Engineer: The target is the ethanolamine utilization protein EutN from Planctomycetota, possibly a single domain of it, and the binder is a 94-residue minibinder.

Target sequence: MQSALVIGNATATVKHPSLDGWRLIVLQPLDIRDEADGFPVLAIDQLGAGKGDRIFFTSDGKYIRDMTGRDDCPIRFAVQGMIDQ

Starting binder: METLEKSAERKGDTVEVLVLLEGGENYFVVVFVFDIKKKKIIEFKQAHFVDSKRTAERIYNNAAKRLKNEAGAEGVPEAIKQIKRVFQNVAEEQ

Co-folded model of the target and the binder:
């Protein structure tokens, strides 16, 4: 579980069944000091996070399979919660 | 991962980049903003993940209408290198 800054959203994903009904967002992972930690990643969001929000996310495959109900999702990250500043 | 098409427009210290990427059987159309001096992606405006080249090309062409087509602008090669890394991890299988 790691924090990140939302730096944008994806427009609707077409014709990938595992993504039906989900938003895609672009996250800048942050380290423990709230500094950029590597390059941005693409994540699934069900919480409605927007640009400028701080969130925490997971790369846990079980979480994503439980969330989507599928085992063929190409997205490796998902938003788990919102963080107040 | 292959870059099939690209367009860009420089806006001062940033460049807005539109790219059509192909990775495996997937296509990505991405509009993003890159800070030239800091060498960082600072904004994603659009990102589309599709499984059809025809659909991806349609999305790309529509987005390209809004750019001045300055694909040779400073920072574009580094911006494309970084955006490919963003989508490389999407294609990895579980």
């Amino acid at each position: 579980m790691q924090s990140a800054l939302v730096i944008g959203n994806a427009t609707a994903t077409v014709k990938h069944p595992s993504l039906d009904g989900w938003r895609l967002i672009v996250l800048q992972p942050l380290d423990i000091r709230d500094e950029a930690d590597g390059f941005p990643v693409l994540a699934i969001d069900q919480l409605g996070a927007g640009k400028g929000d701080r969130i925490f996310f997971t790369s846990d495959g079980k979480y994503i399979r439980d969330m989507t109900g599928r085992d063929d999702c190409p997205i490796r990250f998902a938003v788990q919660g919102m963080i107040d500043q | 991962m292959e870059t099939l098409e690209k367009s860009a427009e420089r806006k001062g210290d940033t460049v807005e980049v539109l790219v059509l990427l192909e990775g495996g059987e997937n296509y990505f159309v991405v509009v993003f903003v890159f800070d030239i001096k800091k060498k960082k992606i600072i904004e994603f405006k659009q990102a589309h993940f599709v499984d059809s080249k025809r659909t991806a090309e349609r999305i790309y062409n529509n987005a390209a209408k809004r750019l001045k087509n300055e694909a040779g602008a400073e920072g574009v090669p580094e911006a494309i290198k970084q955006i490919k890394r963003v989508f490389q991890n999407v294609a990895e299988e579980q």

What does the site look like?

Analyst: It combines strands and loops. The binder's fourth strand makes backbone hydrogen bonds with target Ile7 and Thr11, while its second helix lies against target Phe39, Pro40, Leu42 and Pro74. All structures here are modeled, and every effect on binding is predicted rather than measured.

Engineer: Call the best design so far the template. The first round replaces a binder residue in the fourth strand, Phe44→Val. How does it fare?

Analyst: It gives a large predicted gain and becomes the template. Valine keeps the backbone hydrogen bond with target Ile7 and the contact with Val26, gives up packing against Ile7, and adds a hydrogen bond from its backbone to target Lys51. Further off, binder Asp51 now engages target Val14 and Lys15, and binder Asn89 reaches target Arg76. A compact, strand-favoring side chain may let the whole strand settle better.

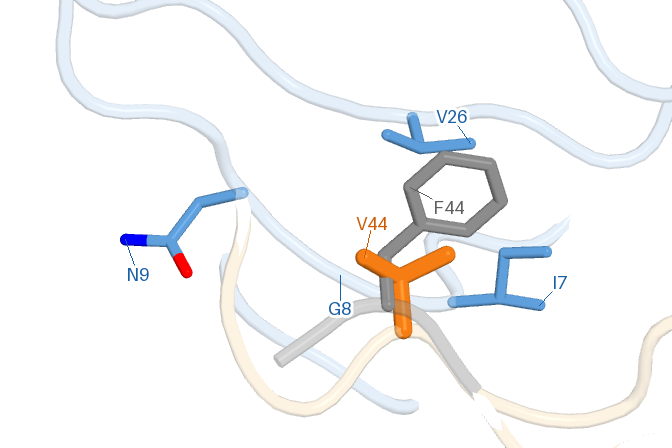
Phe44→Val, with the old side chain in gray, the new one in orange, and target Ile7, Gly8, Asn9 and Val26 in blue. Only one of the repeated predictions is pictured each time, with dashes for its possible hydrogen bonds; the discussion ignores those that don't recur across predictions.

Engineer: What about Asn89→Glu, in the second helix?

Analyst: The prediction is essentially unchanged, so Asn89 stays. Glutamate still rests against target Arg76 and adds a salt bridge to it. The cost of pulling water away from both charges may cancel their attraction.

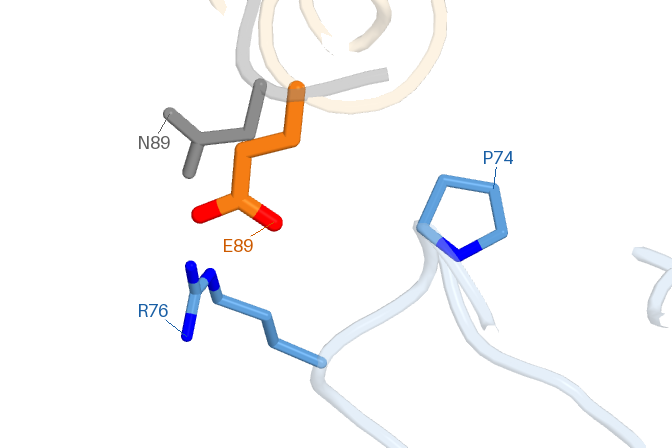
Asn89→Glu beside target Pro74 and Arg76.

Engineer: And Asp51→Tyr, in the loop after the fourth strand?

Analyst: It underperforms the template in silico and is dropped. Tyrosine keeps the contact with target Val14 but loses aspartate's hydrogen bond to the backbone of target Lys15. Binder Phe49 also shifts, leaving target Leu19 for Ala10, Leu24 and Leu42. A short carboxylate probably suits that stretch of backbone better than a bulky ring does.

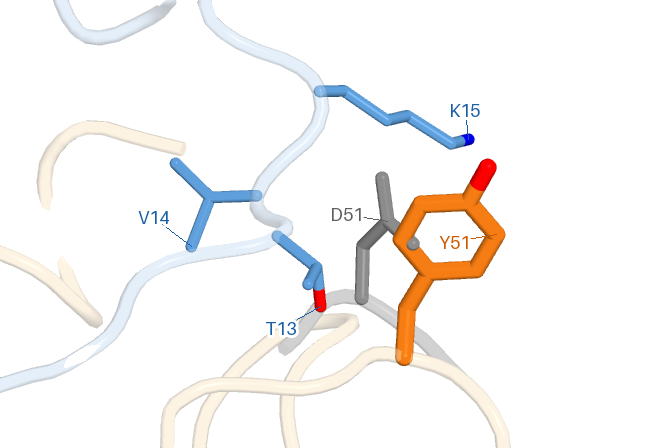
Asp51→Tyr with target Thr13, Val14 and Lys15.

Engineer: How does Glu93→Phe do, in the loop at the binder's end?

Analyst: That is a predicted gain, and Phe93 joins the template. Glutamate touches target Pro74 and forms a salt bridge with Arg76. Phenylalanine gives up the bridge and lies against both His16 and Pro74, while binder Glu43 gains packing against target Lys51. This patch of rings may prefer an uncharged neighbor.

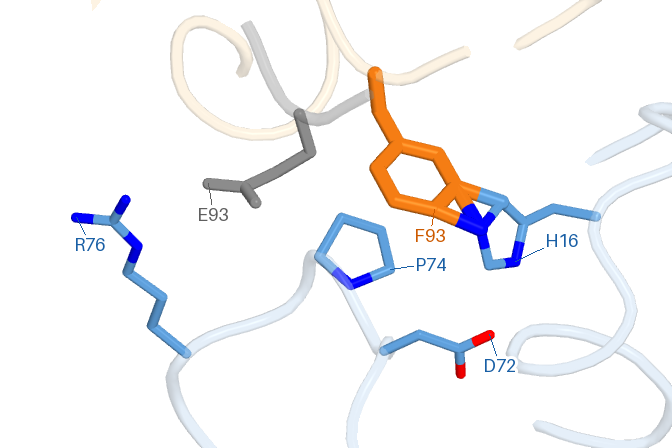
Glu93→Phe among target His16, Asp72, Pro74 and Arg76.

Engineer: With Phe93 in place, what does Asp51→Tyr do?

Analyst: It brings a large predicted loss, so Asp51 remains. The contact with target Val14 survives, but the hydrogen bond to the Lys15 backbone again disappears. Binder Phe49 trades target Val14 and Leu19 for Ala10, Leu24 and Leu42, and binder Val90 leaves Leu42. The disturbance seems to spread beyond the loop.

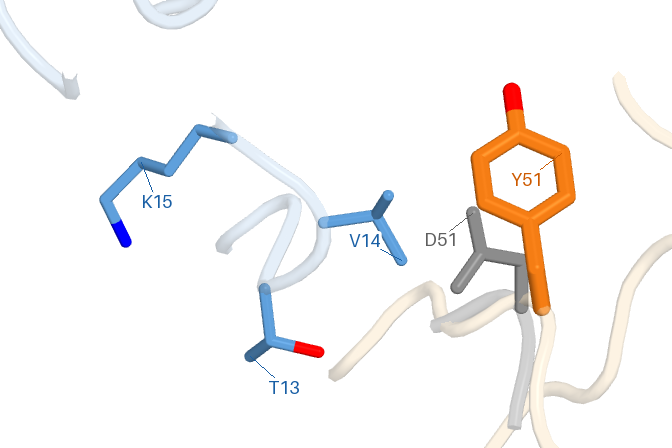
Asp51→Tyr near target Thr13, Val14 and Lys15.

Engineer: The next round is Phe87→His, in the second helix. What happens?

Analyst: It underperforms by a wide margin in silico and is set aside. Both rings contact target Leu42, though binder Val90 loses its own contact with that residue. Histidine is smaller and more polar, and its nitrogens are probably poorly satisfied against a leucine side chain.

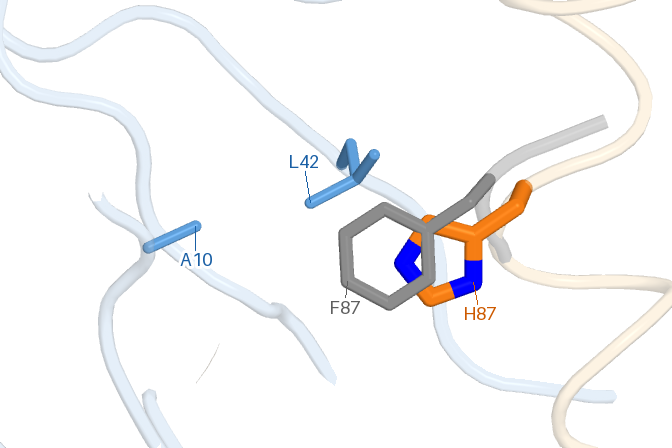
Phe87→His with target Ala10 and Leu42.

Engineer: What comes of Asn89→Pro?

Analyst: It comes out about level with the template, which keeps asparagine. The contact with target Arg76 gives way to a glancing one with Pro74. Proline usually disrupts helices, but may be tolerated this near the helix's end. Together with the glutamate result, this suggests position 89 contributes little.

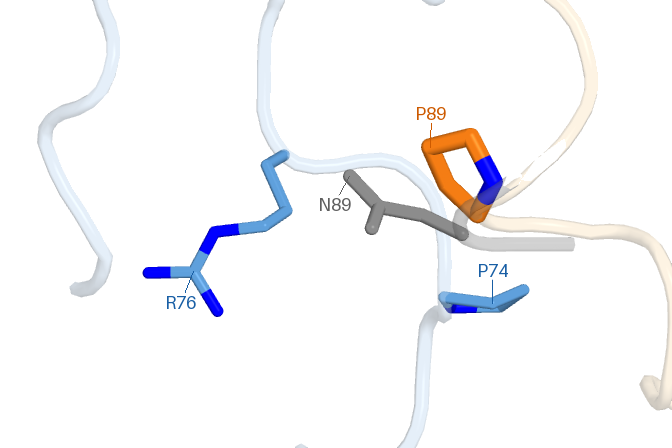
Asn89→Pro next to target Pro74 and Arg76.

Engineer: Back in the fourth strand, how does Phe49→Ile compare?

Analyst: It outperforms the template in silico and is carried forward. Isoleucine retains the backbone hydrogen bonds with target Thr11 and Thr13 and the contact with Ala12. It no longer reaches target Val14 or Leu19, and binder Val90 loses target Leu42, Pro74 and Ile75. These contacts do not explain the gain, though isoleucine's preference for strands might.

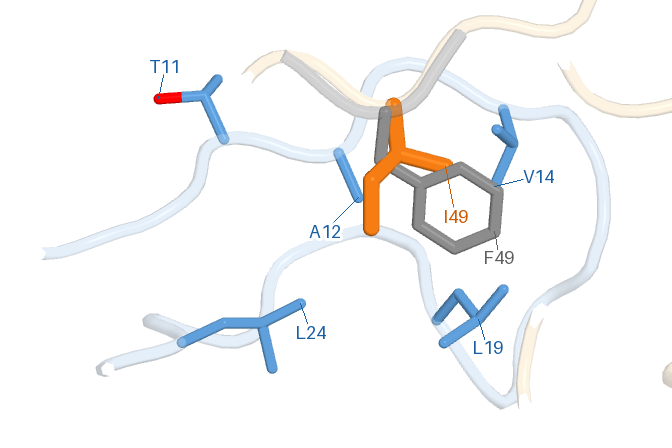
Phe49→Ile amid target Thr11, Ala12, Val14, Leu19 and Leu24.

Engineer: And Ile49→Ser at that same position?

Analyst: The predicted loss is large, and isoleucine stays. Serine makes the same backbone bonds and still touches target Ala12, but binder Asp51 loses its bond to target Lys15, and binder Phe93 parts from target Leu19. Since phenylalanine and isoleucine both do better, hydrophobic bulk here probably helps seat the surrounding interface.

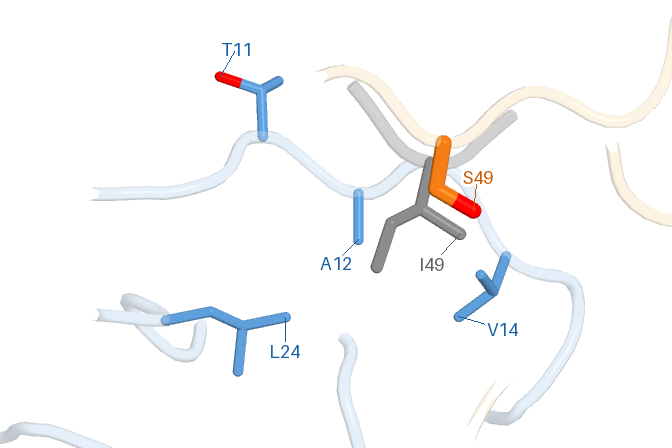
Ile49→Ser with target Thr11, Ala12, Val14 and Leu24.

Engineer: What does Arg85→Tyr do in the second helix?

Analyst: It makes no appreciable predicted difference and is not kept. Either side chain leans on target Phe39, and binder Val44 picks up packing against target Ile7. Arginine's long side chain may already cover Phe39 about as well as a ring can.

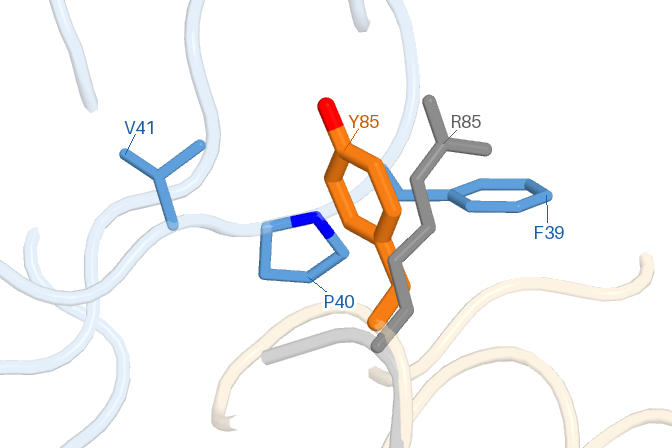
Arg85→Tyr alongside target Phe39, Pro40 and Val41.

Engineer: How does Asp51→Tyr fare now that the template has Ile49?

Analyst: It is a predicted loss, so the template stands. Tyrosine now lies against target Lys15, with neither aspartate's hydrogen bond to that backbone nor its contact with Val14. Binder Phe93 also loses target Leu19. The missing hydrogen bond is common to every background tried, making it a likely cause.

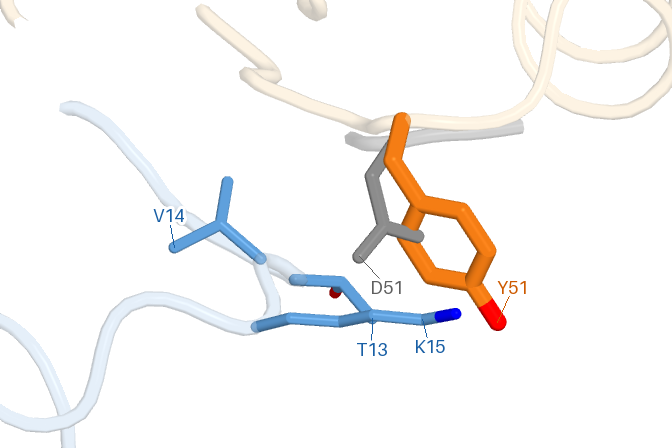
Asp51→Tyr beside target Thr13, Val14 and Lys15.

Engineer: What about Ala47→Asn, within the fourth strand?

Analyst: That replacement underperforms heavily in silico, and alanine is retained. Asparagine preserves the contact with target Ala10 and the backbone bond with Thr11. Elsewhere, binder Val44 gains packing against target Ile7 and binder Phe93 loses target Leu19. These shifts hardly account for so large a loss; a bigger, polar group may fit badly in a tight, nonpolar space.

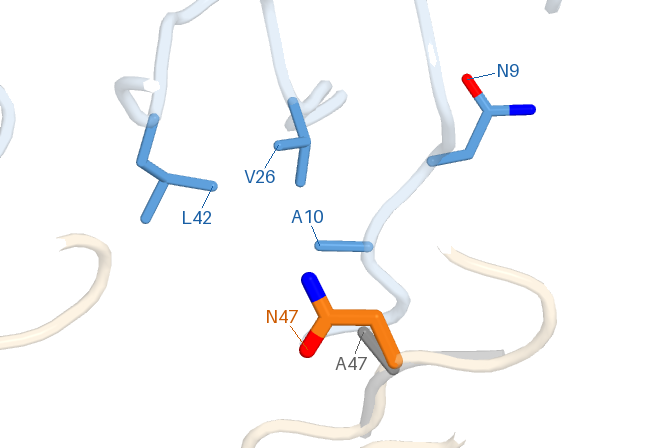
Ala47→Asn among target Asn9, Ala10, Val26 and Leu42.

Engineer: How does the round with Phe93→Asn turn out?

Analyst: It is roughly a tie in silico, and Phe93 stays. Asparagine holds on to target Pro74 but lacks the ring's contacts with His16 and Leu19, so those look dispensable. The earlier gain may owe more to removing glutamate, perhaps because target Asp72 is nearby, although the templates differ between the two rounds.

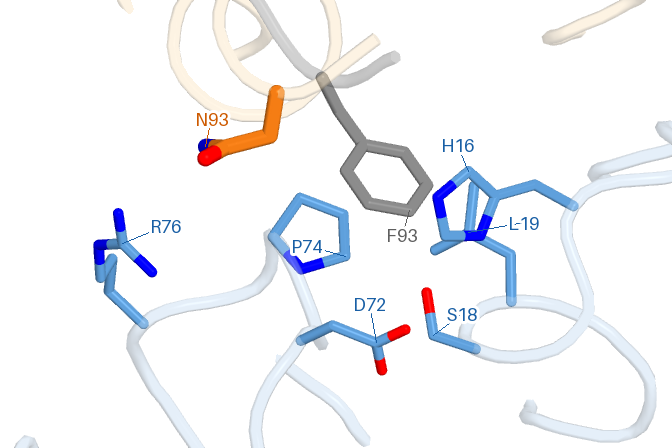
Phe93→Asn with target His16, Ser18, Leu19, Asp72, Pro74 and Arg76.

Engineer: And Val50→Phe, at the end of the fourth strand?

Analyst: Predicted binding holds steady, and the template is unchanged. Valine only grazes target Thr13 and Val14, whereas phenylalanine settles against Thr13. A ring apparently earns little from covering that small, partly polar residue.

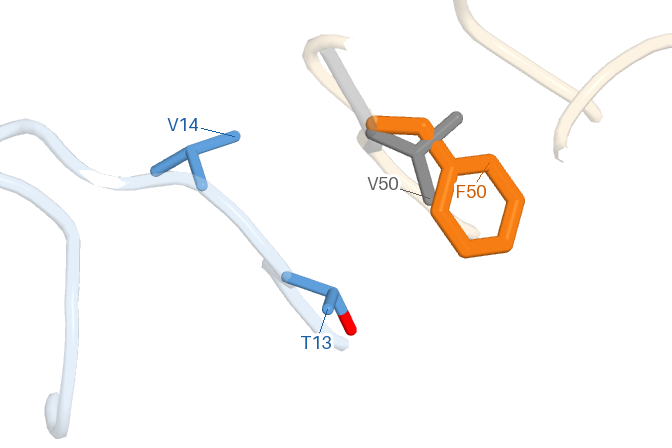
Val50→Phe near target Thr13 and Val14.

Engineer: What is the effect of Phe87→Val?

Analyst: A predicted loss, so phenylalanine remains. The ring sits against target Leu42, which valine scarcely reaches. Taken with histidine, this suggests the position needs both reach and nonpolar character.

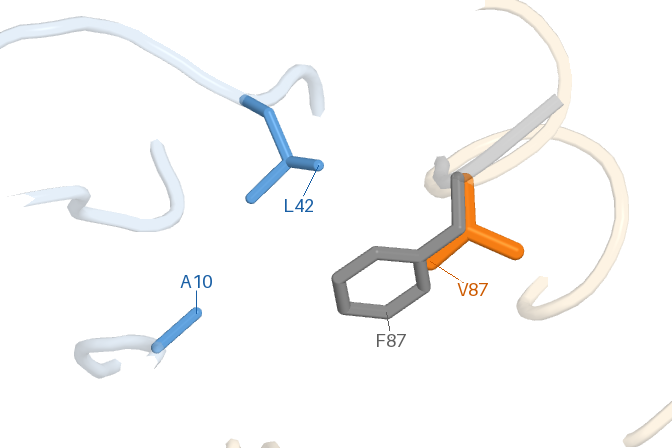
Phe87→Val beside target Ala10 and Leu42.

Engineer: How does Val50→Ala compare?

Analyst: It is neutral in silico and is not adopted. Alanine, like valine, only brushes target Thr13 and Val14, while binder Asp51 adds a backbone hydrogen bond with Thr13. With small and large side chains faring alike, position 50 appears permissive.

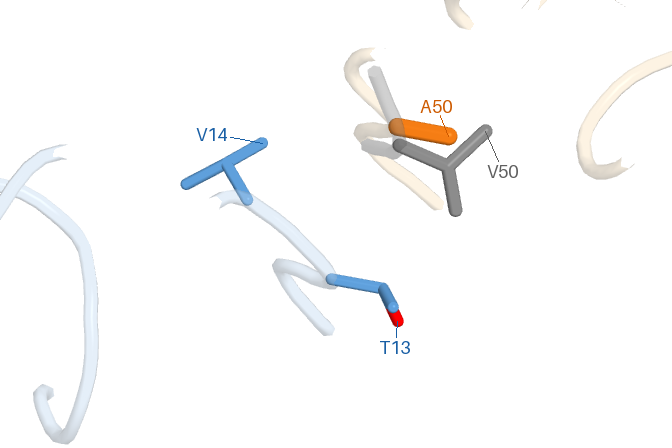
Val50→Ala with target Thr13 and Val14.

Engineer: What about Gln82→Met, in the second helix?

Analyst: There is no clear predicted change, so glutamine stays. Methionine keeps the contact with target Phe39 and extends to Pro40. The added contact may be too peripheral to matter.

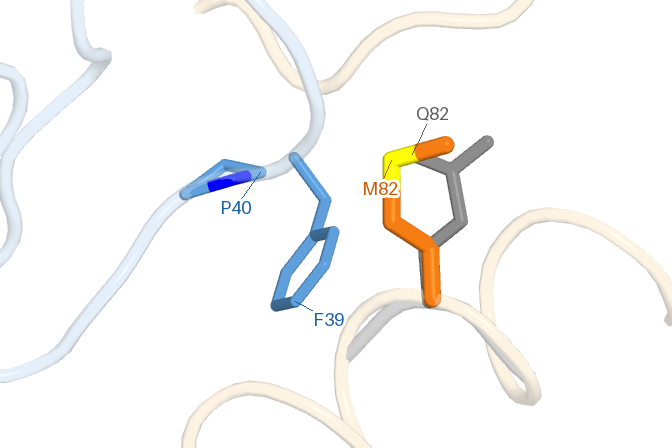
Gln82→Met next to target Phe39 and Pro40.

Engineer: Which design ranks highest overall?

Analyst: The one carrying Phe44→Val, Glu93→Phe and Phe49→Ile. It far outperforms the start in silico, and its interface is predicted with confidence.

Its sequence: METLEKSAERKGDTVEVLVLLEGGENYFVVVFVFDIKKKKIIEVKQAHIVDSKRTAERIYNNAAKRLKNEAGAEGVPEAIKQIKRVFQNVAEFQ

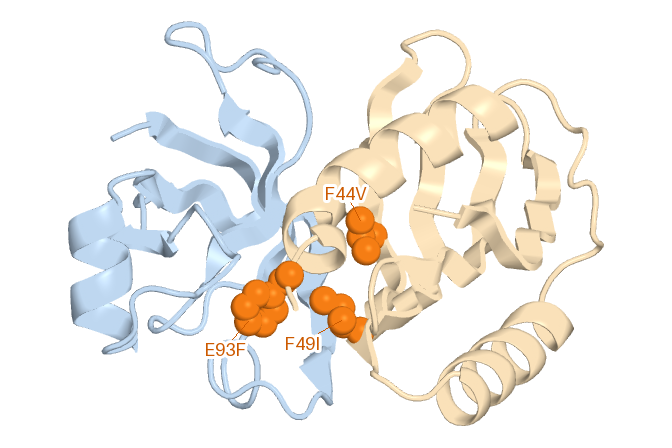
The whole final complex, with the target in pale blue, the binder in pale orange, and the side chains that differ from the start as orange spheres.

Engineer: So what does this target want from a binder?

Analyst: The predictions favor a strand that pairs with the backbone of target Ile7, Thr11 and Thr13 and carries nonpolar side chains of suitable size: valine at binder position 44, alanine at 47 and isoleucine at 49. Just beyond it, they favor aspartate at 51, bonded to the backbone of target Lys15. On the helix, they favor a large hydrophobic residue at 87 against target Leu42. At 93, near target Pro74, phenylalanine and asparagine serve about equally.

They disfavor phenylalanine at 44 and, less strongly, at 49, along with polar replacements at 47, 49 and 87, a short side chain at 87, tyrosine at 51 and glutamate at 93. Binder positions 50, 82, 85 and 89 tolerate the replacements tried, but an extra contact or salt bridge there brings no predicted gain.